Student: The target is a bacterial plasmid maintenance system killer protein: MIKNFKDKETERLFKTGISKKLPSHIIKTAIRKLDMLDAAYEIKDLEIPPGNRLERLKGNLKEYYSIRINDQYRIIFKFEQGNAYDVQIIDYHK

The starting nanobody is: EVQLVESGGGLVQAGGSLRLSCVASGIDLGTTSMAWYRQPPGNERDWVATIAFISTYYADSVKGRFTVSRDNAKNTLYLQMNSLEPEDTATYYCWDIINRIWGQGTLVTVSS

Structure prediction before any mutation:
């Protein structure tokens, strides 16, 4: 279950299905991935589908996981005991 | 061919209650996120409530008075509206958030 968000645009998108700042071509995928995160019971549930590219981040973000929206955007979050925290869609040029 | 059909709207006195229904065909409601929106006369559509997999969310203006729910066996989304106010007068729409499909709407008129 998603317990909180790091930014208001991610929160608005998940709660209302509308975003004014995010690119229109990622909206459907972003919502679908947020729904998967909300439904996850444990972190390994997010390994499926493999296109999620589930990974644990490094350095200053080592407490965070990410799942892929596309080549440019990811959802980052903390995950503990079936709950997701500090959920944020980020522009992640890699 | 996904279709969403709202019903249950009508005229009600302030302080009254209504329950709206949204019957889906062509999709399984248990596999998508659904929302209620409303369009007051002469205004844009405003978000009312969302039901995701396990979570529900409400606009501040309706919190505590409205309840969103679904019955997967009937493939139907509900909006229970209590303590209605004249400001709740609007056409109410259900919306499949994932597939981006709107219903045709049902009119609710709350008289003082």
């Amino acid at each position: 279950m998603i317990k909180n968000f790091k930014d208001k645009e991610t929160e608005r998108l998940f709660k209302t299905g509308i975003s004014k700042k995010l690119p229109s071509h990622i909206i459907k995928t972003a919502i679908r991935k947020l729904d998967m995160l909300d439904a996850a019971y444990e972190i390994k549930d997010l390994e499926i589908p493999p296109g999620n590219r589930l990974e644990r981040l490094k350095g200053n973000l080592k407490e965070y996981y990410s799942i892929r929206i596309n080549d440019q955007y990811r959802i980052i979050f903390k995950f503990e005991q079936g709950n997701a925290y500090d959920v944020q869609i980020i522009d992640y040029h890699k | 061919e996904v279709q969403l059909v709202e019903s249950g709207g009508g005229l009600v006195q302030a302080g009254g209650s209504l329950r709206l229904s949204c019957v889906a065909s062509g999709i399984d409601l248990g596999t998508t996120s659904m929302a209620w929106y409303r369009q007051p006369p002469g205004n844009e559509r405003d978000w009312v409530a969302t039901i995701a997999f396990i979570s529900t969310y409400y606009a501040d203006s309706v919190k505590g008075r409205f309840t969103v729910s679904r019955d997967n066996a009937k493939n139907t989304l509900y909006l229970q509206m209590n303590s209605l106010e004249p400001e709740d007068t609007a056409t109410y729409y259900c919306w499949d958030i994932i597939n981006r499909i709107w219903g045709q709407g049902t009119l609710v008129t709350v008289s003082s």

Where do they meet?

Tutor: All structures and outcomes here are computed, not measured. Numbering is sequential along each chain, rather than by an antibody scheme. The binder's framework meets target residues Lys15 and Thr16. Its CDR1 loop reaches target Asp35, CDR2 covers target Met1, Phe14, Lys15, Asp38 and Ala39, and CDR3 lies against target Gly17, Ile18 and Ile31.

Student: What happens if the binder changes serine 33 to isoleucine and tryptophan 95 to asparagine?

Tutor: The calculation strongly disfavors it. Ser33 hydrogen-bonds to target Asp35, and Trp95 rests on target Gly17 and Ile18. The variant has no reliable pose, and the two effects cannot be separated.

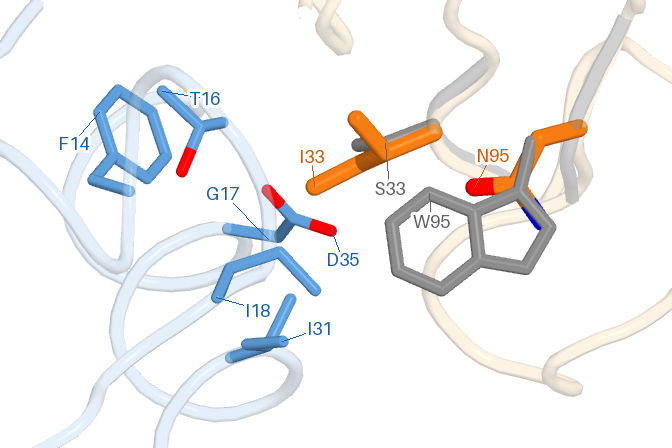
Serine 33 to isoleucine and tryptophan 95 to asparagine, overlaid on the earlier pose near target Gly17, Ile18 and Asp35, with old side chains gray, new ones orange and target residues blue. Throughout, dashed lines are the polar contacts of just the one model drawn; the text counts only contacts that most of the models share.

Student: And threonine 50 to isoleucine with isoleucine 98 to phenylalanine?

Tutor: Predicted binding is far weaker, with no dependable placement. Ile50 lacks the hydroxyl that Thr50 offers the backbone of target Lys15, and Phe98 might crowd target Ile31.

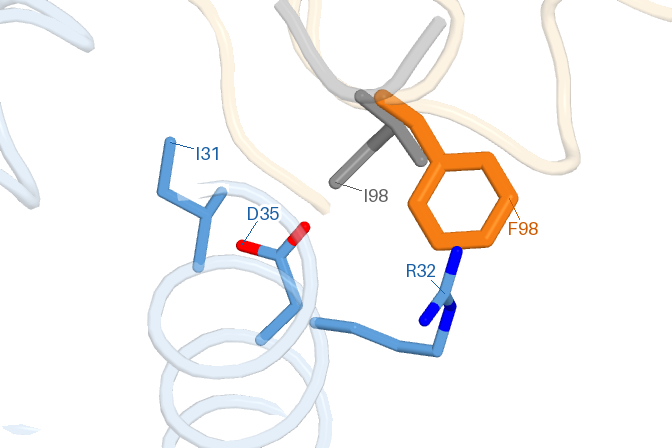
Isoleucine 98 to phenylalanine, overlaid on the earlier pose near target Ile31 and Arg32.

Student: Serine 33 to leucine alone?

Tutor: It is heavily disfavored, and the pose is uncertain. The spot beside target Asp35 probably needs a small hydrogen-bonding side chain.

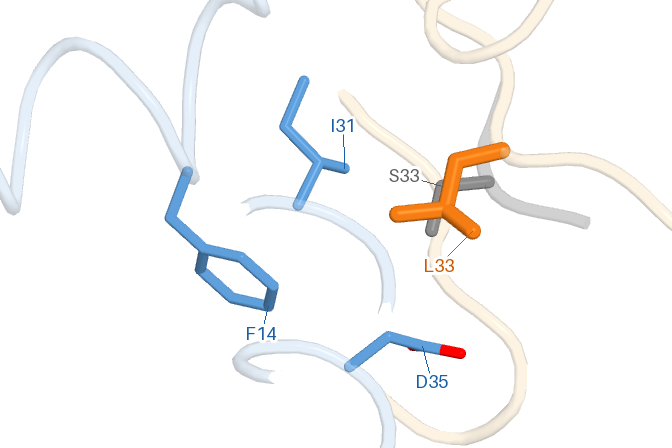
Serine 33 to leucine, near target Phe14, Ile31 and Asp35.

Student: What about isoleucine 98 to leucine?

Tutor: Predicted binding is essentially unchanged, so the start remains the current lead. Leu98 touches target Lys28 and Arg32 as well as Ile31, but the wider contact brings no clear benefit.

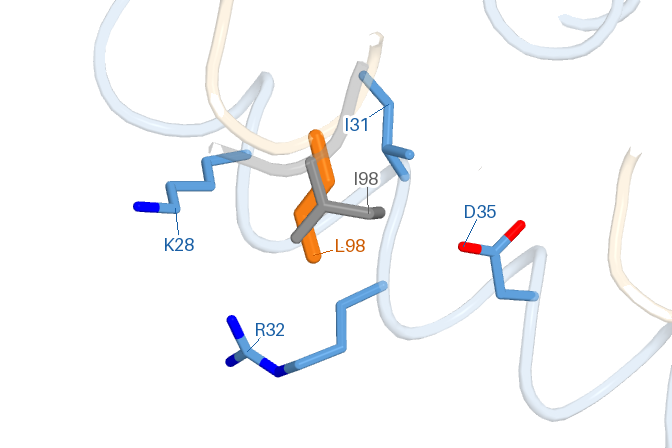
Isoleucine 98 to leucine, beside target Lys28, Ile31 and Arg32.

Student: Phenylalanine 53 to glutamate with isoleucine 54 to tyrosine?

Tutor: The calculation is about neutral, and neither is kept. Glu53 only grazes target Ala39, while position 54 shifts from target Met1 onto Ala39, perhaps compensating. Binder Ser33 loses its hydrogen bond, so that bond alone seems dispensable here.

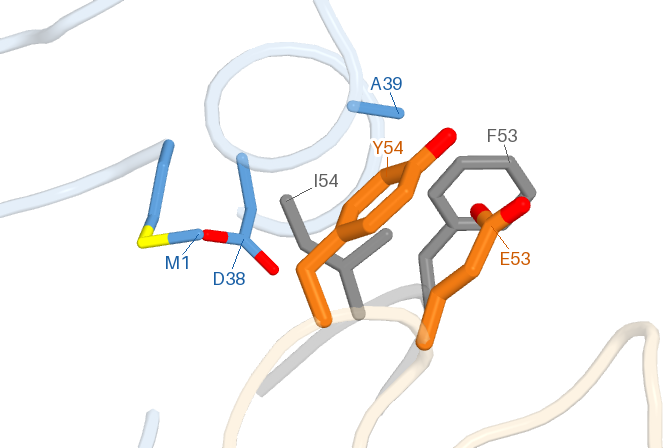
Phenylalanine 53 to glutamate and isoleucine 54 to tyrosine, near target Met1 and Ala39.

Student: Phenylalanine 53 to leucine?

Tutor: This is predicted to strengthen binding and becomes the current lead. Leu53 retains the contact with target Ala39 and adds Asp35. Binder Ala52 now meets target Phe14, and the backbones of binder Ile54 and Ser55 hydrogen-bond to target Asp38. The smaller side chain may let the loop settle closer.

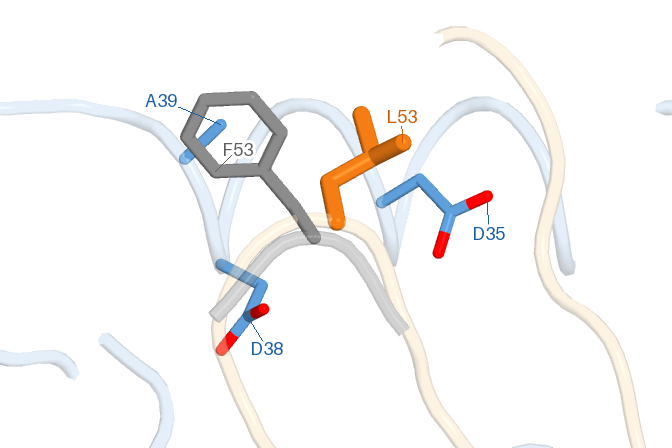
Phenylalanine 53 to leucine, beside target Asp35, Asp38 and Ala39.

Student: Serine 55 to lysine with tyrosine 57 to tryptophan?

Tutor: The pair is disfavored. Lys55 trades serine's hydrogen bonds to target Asp38 for a salt bridge and reaches target Met1 and Ile2. Trp57 keeps tyrosine's partners, but binder Ala52 and Leu53 lose their packing, suggesting a displaced loop.

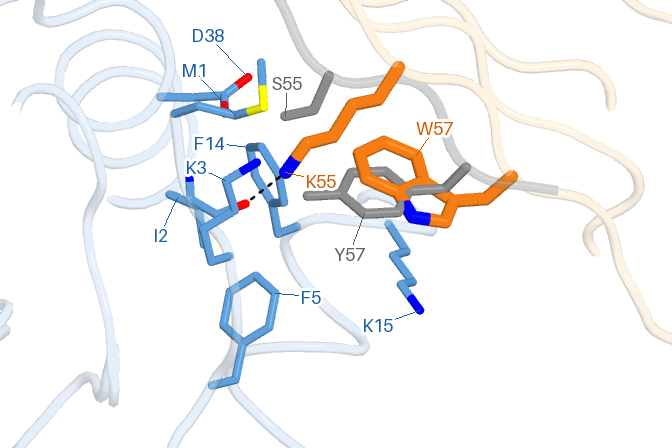
Serine 55 to lysine and tyrosine 57 to tryptophan, near target Phe14, Lys15 and Asp38.

Student: Isoleucine 97 to tryptophan?

Tutor: It is predicted to weaken binding sharply. Ile97 sits against target Ile31, where a double ring may not fit, though there is no trustworthy pose to confirm that.

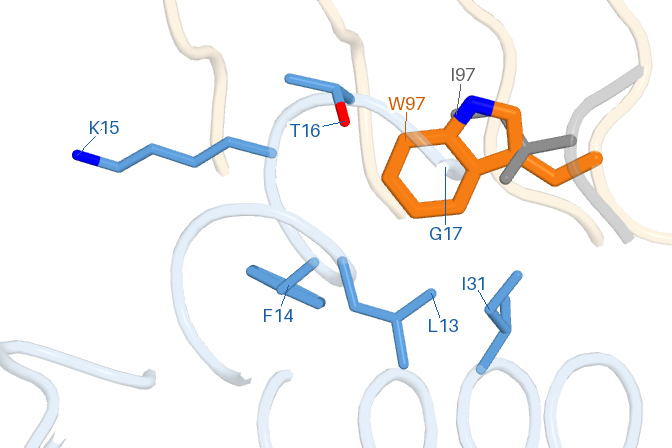
Isoleucine 97 to tryptophan, near target Gly17 and Ile31.

Student: How about leucine 53 to tryptophan with tyrosine 57 to histidine?

Tutor: That variant is strongly disfavored and cannot be placed with confidence. Either Leu53's fit against target Asp35 and Ala39 or Tyr57's against target Phe14 and Lys15 could be disrupted.

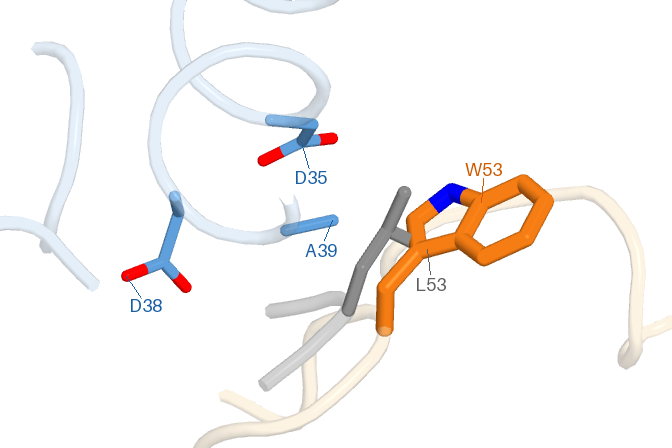
Leucine 53 to tryptophan, beside target Asp35 and Ala39.

Student: Arginine 100 to proline?

Tutor: Weaker binding is predicted. Arg100 hydrogen-bonds to the backbone of target Gly17, whereas proline has no donor and makes no lasting contact. Binder Trp95 also leaves target Gly17 and Ile18, so CDR3 may be reshaped.

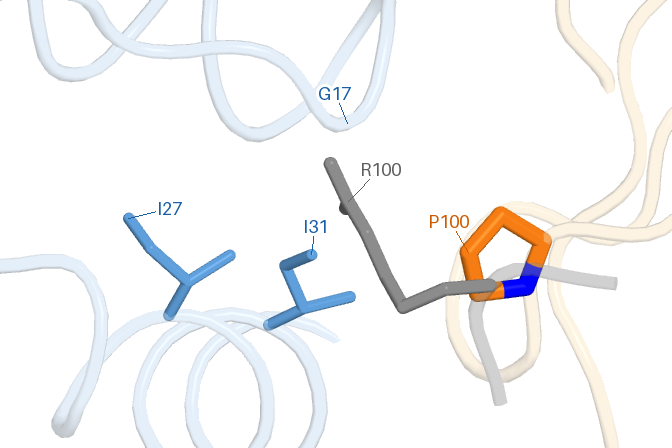
Arginine 100 to proline, near target Gly17 and Ile27.

Student: Leucine 53 to lysine with serine 55 to histidine?

Tutor: The calculation disfavors them. Lys53 forms a salt bridge with target Asp35 in place of leucine's packing. His55 touches target Met1, but binder positions 54 and 55 lose their hydrogen bonds to target Asp38. Pairing charges apparently does not repay those losses.

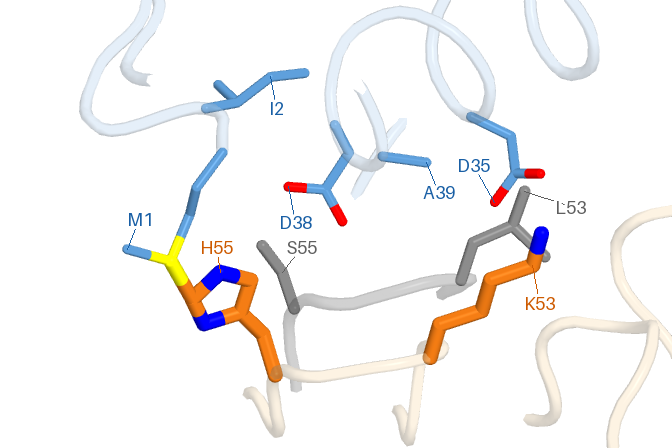
Leucine 53 to lysine and serine 55 to histidine, near target Met1, Asp35 and Asp38.

Student: Serine 55 to lysine with arginine 100 to tryptophan?

Tutor: Together they are predicted to weaken binding greatly. Hydrogen bonds to target Asp38 and Gly17 give way to packing against target Met1 and Ile27, while binder Thr50, Ala52 and Leu53 all lose contacts.

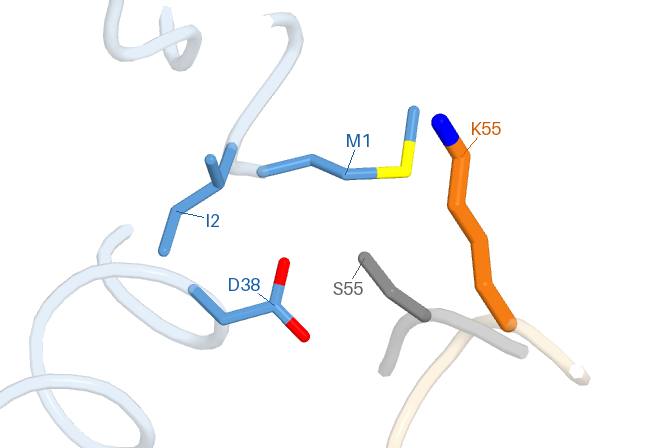
Serine 55 to lysine, beside target Met1, Ile2 and Asp38.

Student: Tyrosine 57 to phenylalanine with isoleucine 98 to leucine?

Tutor: This pair is favored, and both join Leu53 in the current lead. Phe57 still lies against target Phe14 and Lys15, and Leu98 adds target Arg32 to Lys28 and Ile31. Leu98 alone is neutral in the starting design, hinting that shedding the hydroxyl helps, but the backgrounds differ.

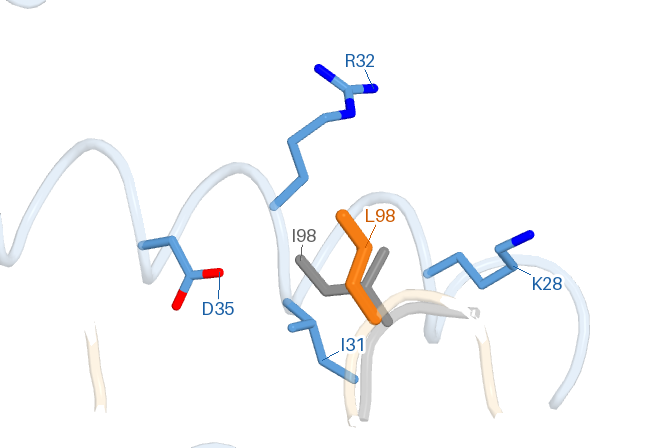
Isoleucine 98 to leucine, among target Lys28, Ile31 and Arg32.

Student: Threonine 56 to isoleucine with phenylalanine 57 to tryptophan?

Tutor: Binding is predicted to strengthen, so both enter the current lead. Trp57 keeps target Phe14 and Lys15 and extends to target Ile2, Lys3 and Phe5. Position 56 makes no stable contact before or after. The broader ring is a plausible cause, although Ile56 could help indirectly.

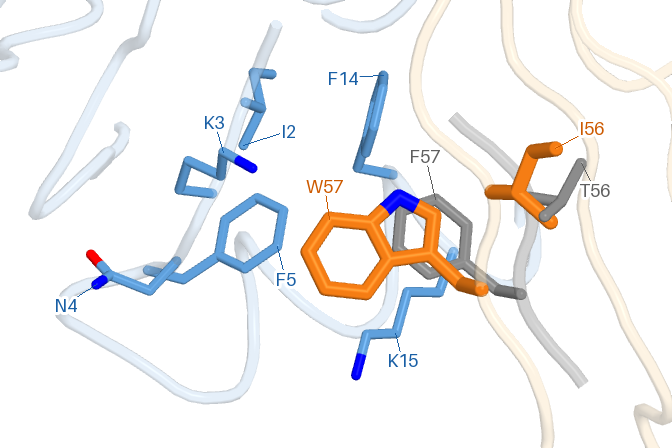
Threonine 56 to isoleucine and phenylalanine 57 to tryptophan, near target Ile2, Phe5 and Phe14.

Student: Serine 55 to asparagine with leucine 98 to glutamate?

Tutor: These are disfavored. Asn55 preserves the hydrogen bonds to target Asp38, but binder Trp57 loses target Ile2 and Phe5. Glu98 gains a salt bridge to target Arg32, yet gives up target Lys28 and Ile31 and approaches target Asp35, which may repel it.

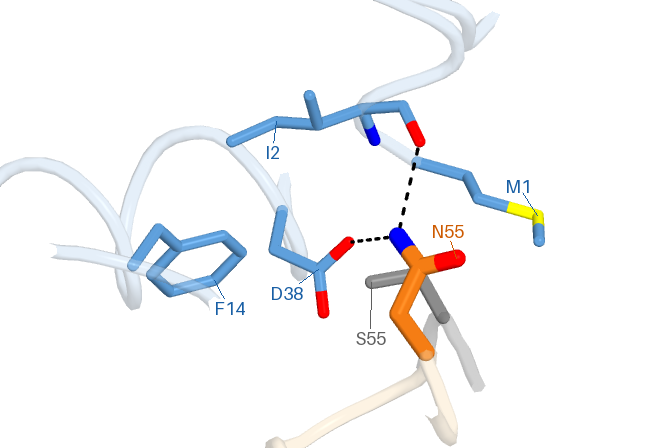
Serine 55 to asparagine, beside target Met1, Ile2 and Asp38.

Student: Alanine 52 to tyrosine with leucine 98 to glutamate?

Tutor: Predicted binding falls steeply, and no convincing pose emerges. Tyrosine may overfill Ala52's space against target Phe14, while Glu98 puts a charge where leucine meets target Ile31.

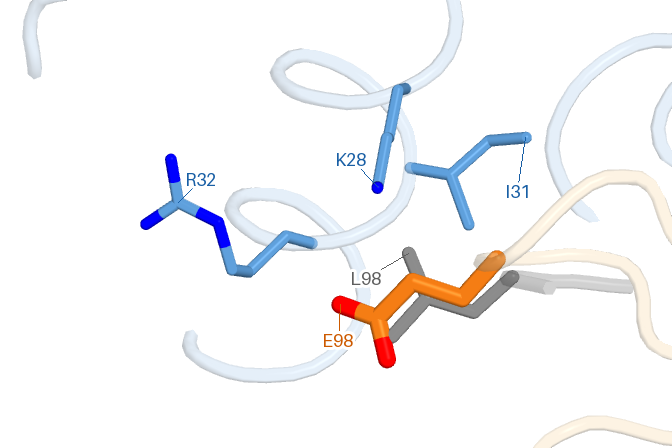
Leucine 98 to glutamate, near target Lys28, Ile31 and Arg32.

Student: Alanine 52 to glycine?

Tutor: The calculation strongly disfavors it. Without the methyl group, contact with target Phe14 disappears. Binder Ser33 also loses its bond to target Asp35, and Leu53 lets go of target Asp38 and Ala39. Glycine may both leave a gap and loosen the loop.

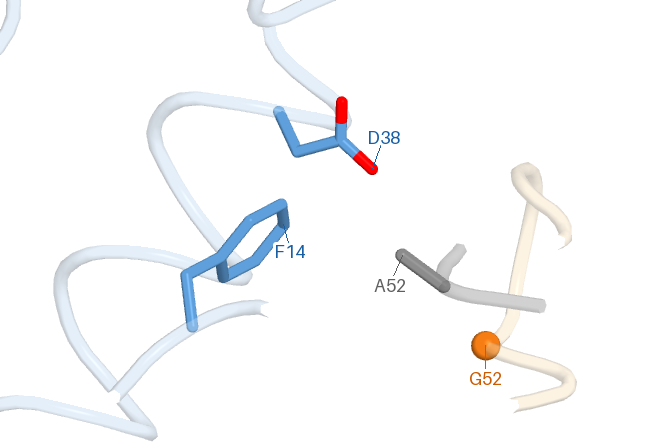
Alanine 52 to glycine, near target Phe14 and Asp38.

Student: Threonine 50 to tyrosine with isoleucine 97 to methionine?

Tutor: Much weaker binding is predicted, without a reliable pose. Thr50 fits against target Lys15, and Ile97 against target Gly17 and Ile31. Longer side chains might disturb either site.

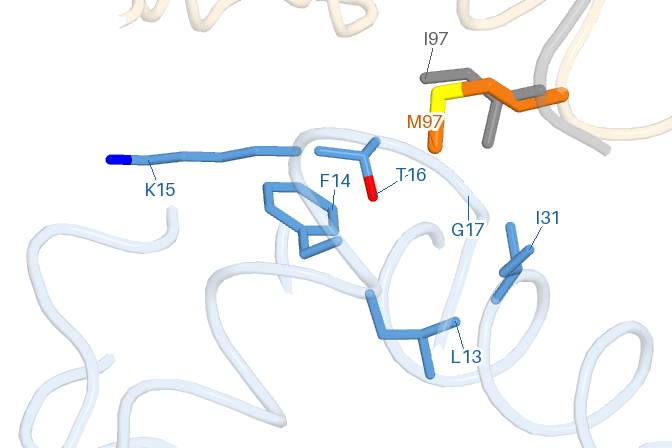
Isoleucine 97 to methionine, near target Gly17 and Ile31.

Student: Which design comes out best overall?

Tutor: The one carrying Leu53, Ile56, Trp57 and Leu98, which has a confidently modelled interface and is strongly favored over the start: EVQLVESGGGLVQAGGSLRLSCVASGIDLGTTSMAWYRQPPGNERDWVATIALISIWYADSVKGRFTVSRDNAKNTLYLQMNSLEPEDTATYYCWDILNRIWGQGTLVTVSS

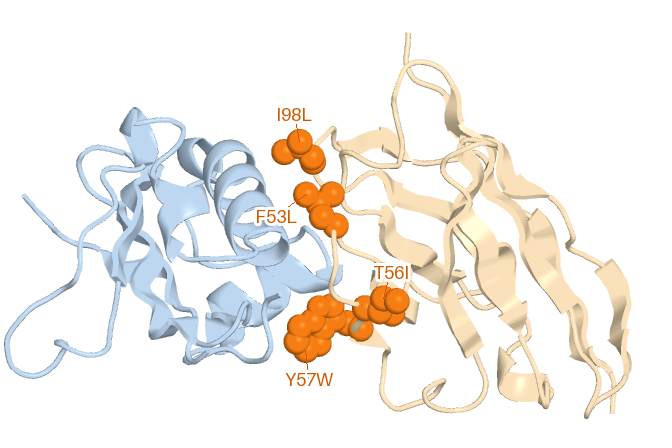
The final complex, with the target pale blue, the binder pale orange and side chains that differ from the start as orange spheres.

Student: So what does this target want from a binder?

Tutor: The predictions favor a closely fitted CDR2: alanine at 52 against target Phe14, leucine at 53 over target Asp35 and Ala39, and serine at 55 joining the loop's backbone in hydrogen bonds to target Asp38. Tryptophan at 57, alongside Ile56, spreads across target Ile2, Phe5 and Phe14. In CDR3, branched hydrophobic side chains at 97 and 98 cover target Ile31.

They also favor keeping the small, polar Ser33 beside target Asp35. Binder Tyr37, Trp47, Thr50 and Arg100 hydrogen-bond to the target backbone from Lys15 to Gly17, although the first two are never varied.

The clearest things to avoid are bulky side chains at binder positions 33 and 97, glycine at 52 and proline at 100. Larger residues at 50 or 55 and glutamate at 98 are suspect, though seen only in pairs. Every variant showing a new salt bridge also loses packing and is disfavored, so close fit appears to matter more here than added charge pairs.